Scientist: The target is a type II toxin-antitoxin system RelE/ParE family toxin from the Terrabacteria group.
Target sequence: MSVRLDLNNEVFQEHWLSLEKQQQLDVLRTLKKIRQMTWQQIYSDQGLRWEKILSKKGPGGRDIFTIRVTKEHRAIVYRREEWMIFLSLHPNHDSAYTR
Starting binder, a minibinder of 80 residues: MKLKKIKSKKAEKALKKDLKKLAKKSVEKQINDYLDKAEKLEKKYFGGDEETEAELLSMLFKTRLKIAKEERKKAKKKKK

In silico complex, binder last:
Amino acid sequence: MSVRLDLNNEVFQEHWLSLEKQQQLDVLRTLKKIRQMTWQQIYSDQGLRWEKILSKKGPGGRDIFTIRVTKEHRAIVYRREEWMIFLSLHPNHDSAYTR
Amino acid sequence: MKLKKIKSKKAEKALKKDLKKLAKKSVEKQINDYLDKAEKLEKKYFGGDEETEAELLSMLFKTRLKIAKEERKKAKKKKK
Repeated sequence: MSVRLDLNNEVFQEHWLSLEKQQQLDVLRTLKKIRQMTWQQIYSDQGLRWEKILSKKGPGGRDIFTIRVTKEHRAIVYRREEWMIFLSLHPNHDSAYTR
Repeated sequence: MKLKKIKSKKAEKALKKDLKKLAKKSVEKQINDYLDKAEKLEKKYFGGDEETEAELLSMLFKTRLKIAKEERKKAKKKKK
């Protein structure tokens, strides 16, 4: 069963629009890749790195997760049936400390 | 909105109308198929370019956000 993408959240849409064009293209390519995957593949994909966020909850008290959509950005998501619900899009936190 | 490869003003008007219709439908009905819609518009008006597909997705989001903001303003005025 292939993953479906819900991109209707206004916060996510605003974050997408704040990206540079090349960044948008890179994110688009990952979204198209995710749409071809099963949930078992999502949970085990080393590049996406599906990880639970322990410090807070999403809508309705749901668990929320990060995935690495590109080298520069991660998305905050959760699953509802076959849908991956996109809540927001953020830069990765791999900045000055790693230098 | 500026699309660098659109072939005519007639096609541009048709595209803008389609974008507005889809974005409005999305606000009203919570349609979850934005990526499919951007891909379909790209194929309808262009030649299979992912950069153009990303631009169309951005235009759908911009149009949707604008319509949602206007609908919230109208809802506030209806209380009069």
The structures and the binding outcomes alike are computed, so treat them as a model's reasonable guesses, not as measurements.
The first candidate carries one swap, E55K. E55 sits on the binder's helix 3 and forms a salt bridge with the target's K21. If we introduced E55K, should we expect the binder to improve?

Colleague: No, the prediction shows no meaningful change, so the starting design stays the current lead. K55 now sits near K21 with the same positive charge, which should be unfavorable. Elsewhere, the binder's S26 gains an H-bond to the target's N8, and the binder's R64 packs against Q13. Perhaps those gains offset the lost charge pair.

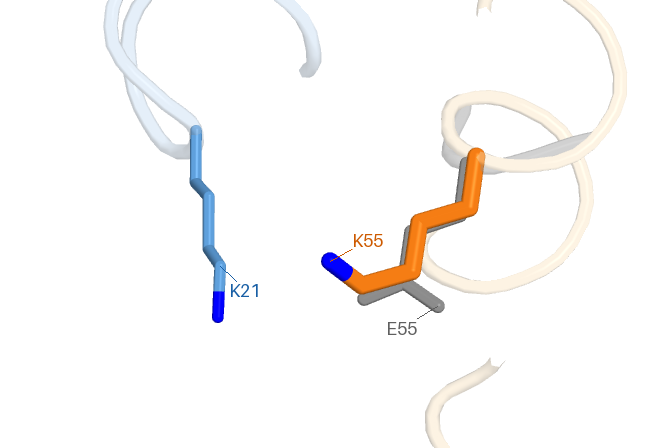
E55K beside the target's K21, with the old side chain in gray, the new one in orange and the target in blue. Only one of the repeated predictions is pictured each time, with dashes for its possible hydrogen bonds; some don't hold up in repeat predictions, and the text doesn't count them.

Scientist: The next candidate makes two swaps on helix 3, E50K and E53D. E50 forms salt bridges with the target's R29 and K32. E53 also pairs with K32 and packs against L28. Should E50K with E53D be avoided?

Colleague: Not necessarily; the pair is predicted to be neutral, and the current lead stands. K50 keeps only slight contact with L28 and K32, as expected when a positive charge faces a basic surface. D53 is shorter but still acidic, and it keeps the salt bridge with K32. That retained pairing may be part of why the loss at 50 is tolerated.

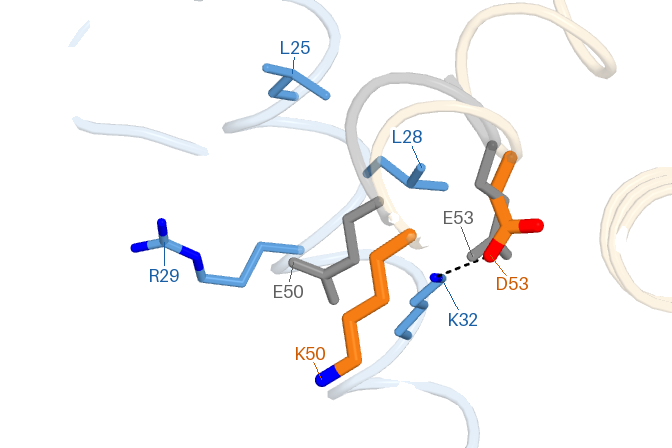
E50K and E53D, shown with the target's L25, L28, R29 and K32.

Scientist: Now D36I on helix 2 together with R64N on helix 3. D36 only grazes the target's R35. R64 does much more: its side chain H-bonds to the backbone of N8 and to Q13, and it packs against E10 and forms a salt bridge with it. True or false: compared with the current lead, this candidate changes binding very little?

Colleague: True, as far as the prediction goes, so the lead is unchanged. N64 keeps the H-bond to Q13 but loses the salt bridge with E10 and the link to N8. I36 still only grazes R35. The binder's Y34 also loses its H-bonds to N8 and Q13. So many lost contacts would suggest a decline, and the contacts don't explain why none is predicted.

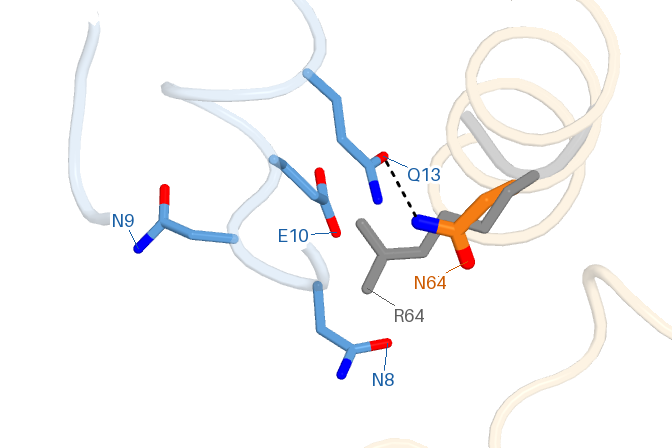
R64N, shown with the target's N8, N9, E10 and Q13.

Scientist: Two more helix 3 swaps come as a pair, E51Q and K62T. E51 makes slight contact with the target's L25, while K62 packs against L17. If we introduced both, should we expect the binder to improve?

Colleague: No, little difference is expected, and the lead stays put. Q51 touches L25 as lightly as E51 did, and the shorter T62 has only a faint contact with L17. Both side chains probably sit at the margin of the interface, where a change of charge or size costs little.

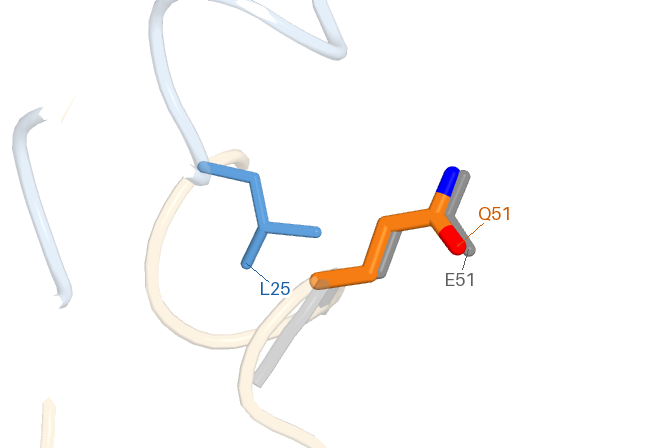
E51Q, shown with the target's L25.

Scientist: What about L57I with S58I, neighbors on helix 3? L57 packs against the target's W16, and S58 H-bonds to W16 and Q24. Should this pair be avoided?

Colleague: Yes, predicted binding drops a long way, and the lead is kept. I57 packs against L28 instead of W16, while I58 packs against W16 but can't replace the serine's H-bonds. Losing that polar contact is a plausible cause. Still, the swaps came together, so neither can be blamed alone.

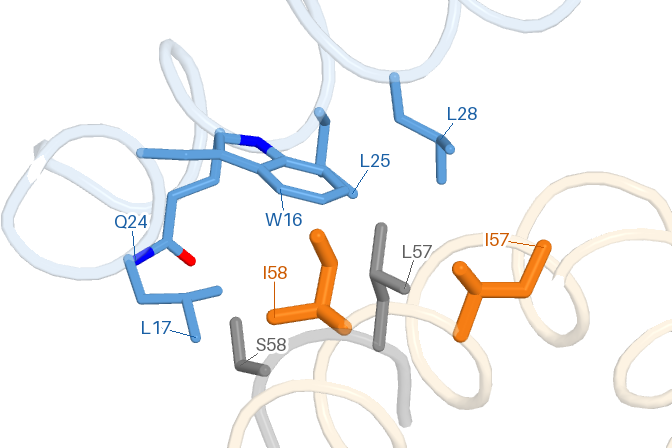
L57I and S58I, shown with the target's W16, L17, Q24, L25 and L28.

Scientist: Next, Y34L on helix 2 and E51R on helix 3. Y34 packs against the target's L7 and N8 and H-bonds to N8 and Q13. E51 has that slight contact with L25. True or false: this candidate changes binding very little?

Colleague: True; the prediction puts it level with the current lead, which remains. L34 still packs against N8 but has no hydroxyl, so the H-bonds are gone. R51 makes only light contact with Q22 and L25. The tyrosine's H-bonds may contribute less than they appear to.

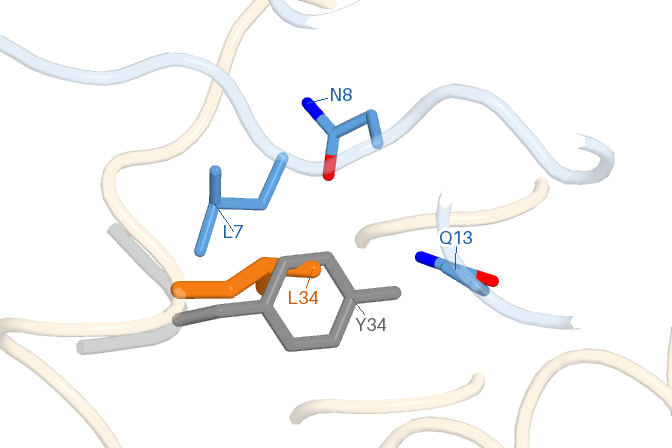
Y34L, shown with the target's L7, N8 and Q13.

Scientist: Here is a single swap, F61E, in the middle of helix 3. F61 packs against five target residues: L7, F12, Q13, W16 and L17. If we introduced it, should we expect the binder to improve?

Colleague: No, expect a steep decline in predicted binding, so the lead holds. The model can't place this candidate on the target with any confidence, so there are no new contacts worth reading. The likely reason is simple: a charged side chain is a poor match for a mostly greasy, aromatic pocket.

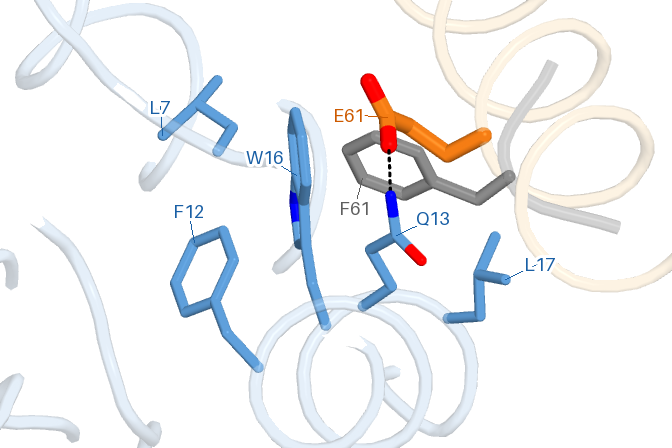
F61E, shown with the target's L7, F12, Q13, W16 and L17.

Scientist: Moving to the loop before helix 2, there is N32V. N32 packs against the target's D6 and W83. Should N32V be avoided?

Colleague: No, it is predicted to improve binding, so it is carried forward and the current lead now has V32. The backbone of V32 H-bonds to N8, S26 also H-bonds to N8, and R64 packs against Q13. On the other side of the ledger, Y34 loses its H-bonds to N8 and Q13. The gains near N8 may matter, but this mixed set of contacts doesn't settle the reason.

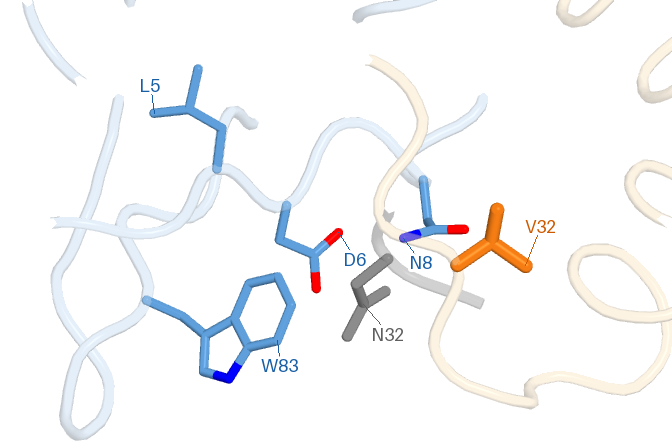
N32V, shown with the target's L5, D6, N8 and W83.

Scientist: With V32 in place, consider its neighbor: I31Q. I31 packs against the target's W83. True or false: compared with the current lead, this swap changes binding very little?

Colleague: True, by the prediction, and the lead is unchanged. Q31 still packs against W83 and adds an H-bond to D6. The extra H-bond brings no expected benefit, perhaps because a polar side chain gives up some of isoleucine's greasy character beside the tryptophan.

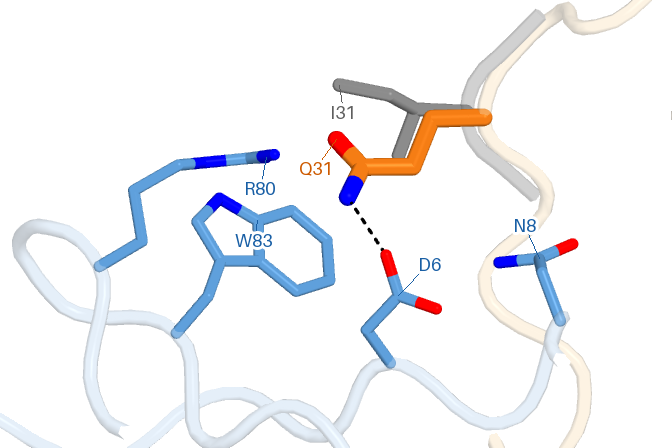
I31Q, shown with the target's D6, N8, R80 and W83.

Scientist: Then L57M with I67V, both on helix 3. L57 packs against the target's W16, and I67 has no steady contact with the target. If we introduced them, should we expect the binder to improve?

Colleague: Yes, better binding is expected, and both swaps join the current lead. M57 reaches L7 and L28 as well as W16, and the binder's E39 adds a salt bridge with K32. V67 still has no steady contact. Methionine's long, flexible, greasy side chain is the likelier source of the gain, though the two swaps weren't separated.

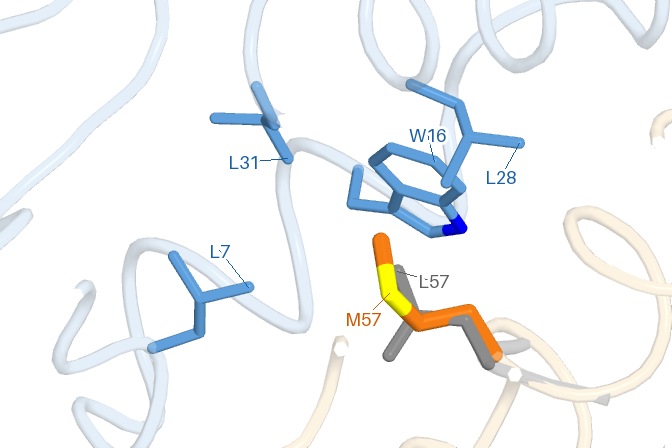
L57M, shown with the target's L7, W16, L28 and L31.

Scientist: I31Q comes up again, this time with L3I near the start of the binder. I31 packs against W83, and L3 has no steady target contact. Should this pair be avoided?

Colleague: Not necessarily; it is predicted to be neutral, and the lead stays. Q31 again H-bonds to D6 and packs against W83, while I3 remains clear of the target. The binder's L35 loses its packing on L28, without any visible effect on the prediction. The result agrees with I31Q alone: this spot seems to accept either side chain.

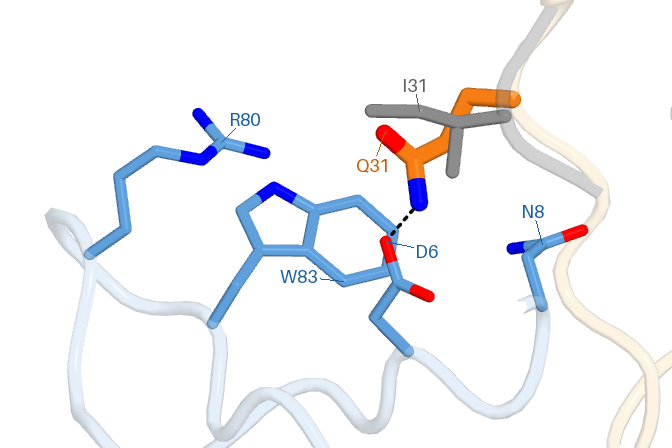
I31Q in the candidate that also carries L3I, shown with the target's D6, N8, R80 and W83.

Scientist: K74A lies toward the far end of helix 3, and K74 has no steady contact with the target. True or false: it changes binding very little?

Colleague: True; no real change is predicted, and the lead stands. A74 has no steady contact either. A swap away from the interface has little direct way to affect it.

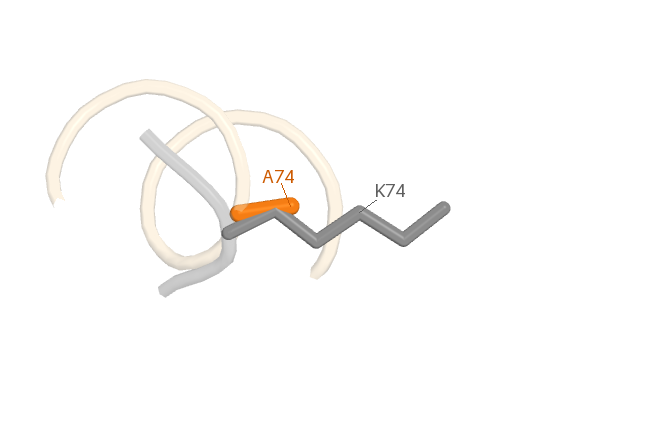
K74A, with no target residue close enough to be drawn.

Scientist: The next candidate pairs E39R on helix 2 with A68V on helix 3. E39 forms salt bridges with the target's K32 and R35, and A68 just grazes E10. If we introduced both, should we expect the binder to improve?

Colleague: No, expect a decline, so the lead is kept. R39 has no steady contact, and V68 still only grazes E10. The binder's D33 switches its salt bridge from R4 to R35, and the H-bonds from S26 and V32 to N8 disappear. Placing a positive charge before K32 and R35 probably hurts, though A68V may share the blame.

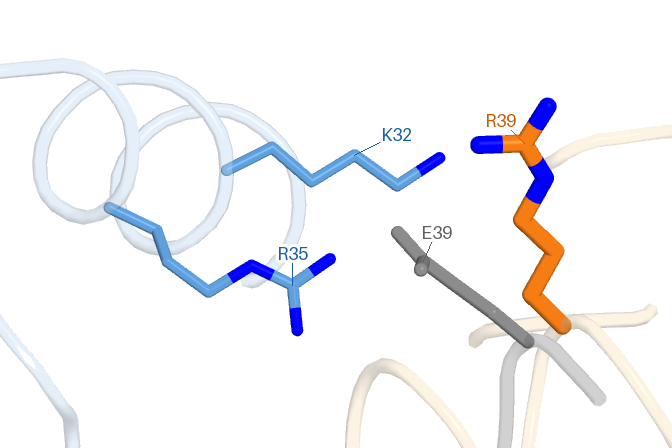
E39R, shown with the target's K32 and R35.

Scientist: D33N tests that loop aspartate alone. In the current lead, D33 forms a salt bridge with the target's R4. Should D33N be avoided?

Colleague: Yes, predicted binding drops, and the lead remains. N33 packs against W83 instead, and V32 loses its backbone H-bond to N8. Y34 gains an H-bond to N8 and D36 a salt bridge with R35, but these don't make up the difference. Asparagine is close to aspartate in size but has no charge, so the lost pairing with R4 is the likely reason.

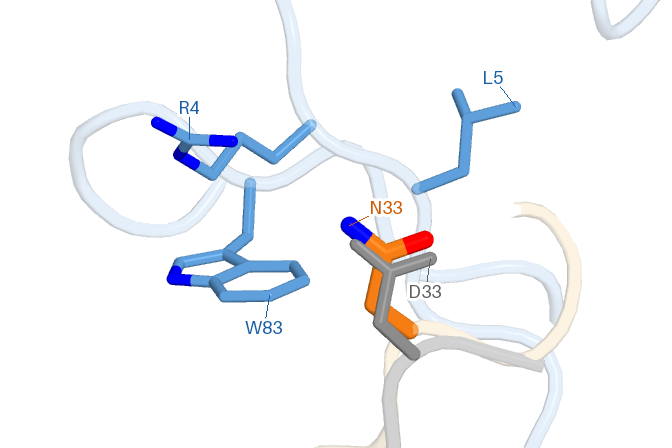
D33N, shown with the target's R4, L5 and W83.

Scientist: Now E50L with F61A, both on helix 3. E50 forms salt bridges with R29 and K32, and F61 fills the pocket of L7, F12, Q13, W16 and L17. True or false: this candidate changes binding very little?

Colleague: False; binding is predicted to deteriorate, so the lead holds. L50 packs against L25, L28, R29 and K32, but A61 reaches only Q13 and L17. D33 also loses its salt bridge with R4. The small alanine probably leaves the pocket underfilled, although the two swaps can't be separated here.

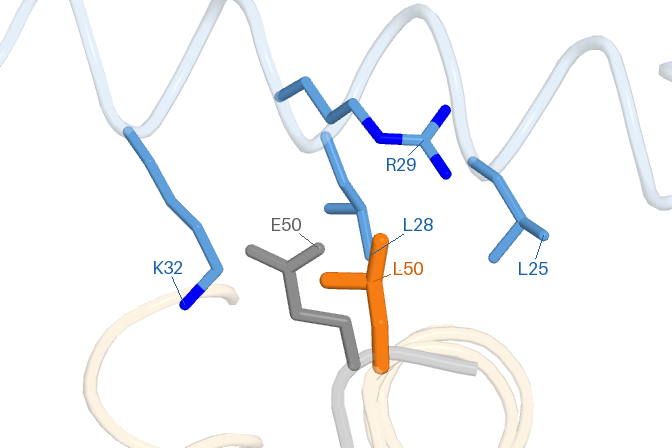
E50L, shown with the target's L25, L28, R29 and K32.

Scientist: What about A54M with R64L on helix 3? A54 lightly touches W16, L25 and L28. R64 packs against E10 and Q13, forms a salt bridge with E10, and H-bonds to Q13 and the backbone of N8. If we introduced both, should we expect the binder to improve?

Colleague: No, a large drop is predicted, and the lead stays. The whole binder shifts on the target. M54 packs against L28 and R29, while L64 has no steady contact. A bulky side chain at 54 may push the helix away, and leucine can't pair with E10; which matters more is unclear.

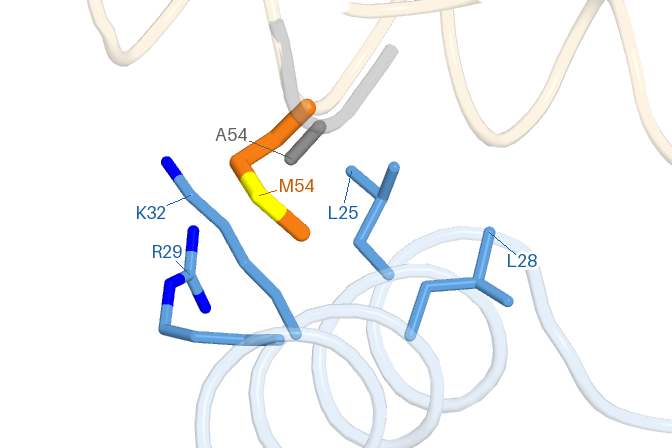
A54M, with the old binder laid onto the new pose, shown with the target's L25, L28, R29 and K32.

Scientist: And Q30E, in the loop? Q30 only brushes the target's N8. Should it be avoided?

Colleague: Not necessarily; the prediction is neutral, and the lead is unchanged. E30 has no steady contact with the target. So little contact was there to begin with that its loss would be expected to cost little.

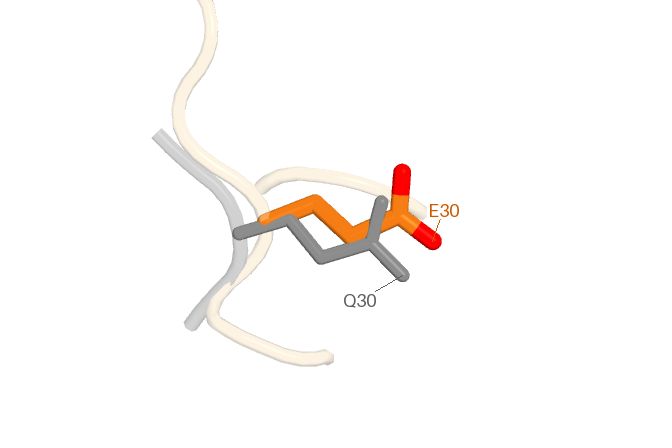
Q30E, with no target residue close enough to be drawn.

Scientist: So which design comes out ahead overall?

Colleague: The one carrying N32V, L57M and I67V, which is predicted to bind better than the start.
Final binder sequence: MKLKKIKSKKAEKALKKDLKKLAKKSVEKQIVDYLDKAEKLEKKYFGGDEETEAELMSMLFKTRLKVAKEERKKAKKKKK

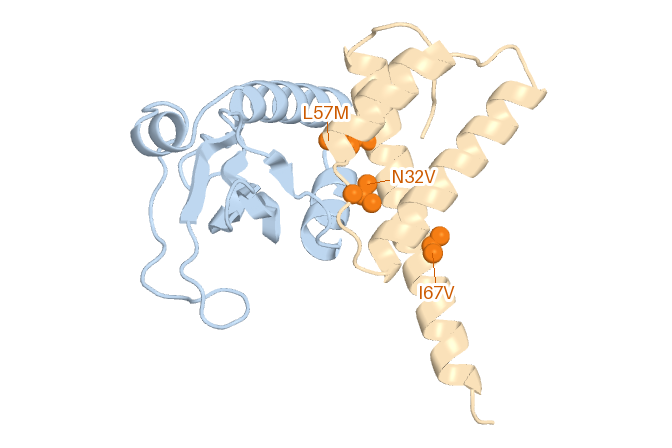
The whole final complex, with the target in pale blue, the binder in pale orange, and the side chains that differ from the start as orange spheres.

Scientist: What does this target want from a binder?

Colleague: Above all, the predictions favor a large, greasy aromatic at 61, in the pocket of L7, F12, Q13, W16 and L17. Glutamate there fails badly on its own, and alanine does worse in a pair. Next to it, methionine at 57 looks best, with slight doubt because I67V came along. Serine at 58 seems worth keeping for its H-bonds to W16 and Q24, since the isoleucine pair at 57 and 58 fares so poorly.

In the loop, the predictions favor valine over asparagine at 32 and an acid at 33 to pair with R4.

The target's K21, R29, K32 and R35 form a basic patch that suits acids at 39, 50, 53 and 55. No single salt bridge there is proven essential: lysine at 55 is neutral, as is lysine at 50 alongside E53D. Arginine at 39 is best avoided, though that result is shared with A68V.

At 64, arginine suits E10 and asparagine is tolerated, but leucine looks risky, as does a bulky residue at 54; those two were tried only together. Positions 30, 31, 51, 62 and 74 appear tolerant of the swaps tried, so they offer freedom but little expected gain.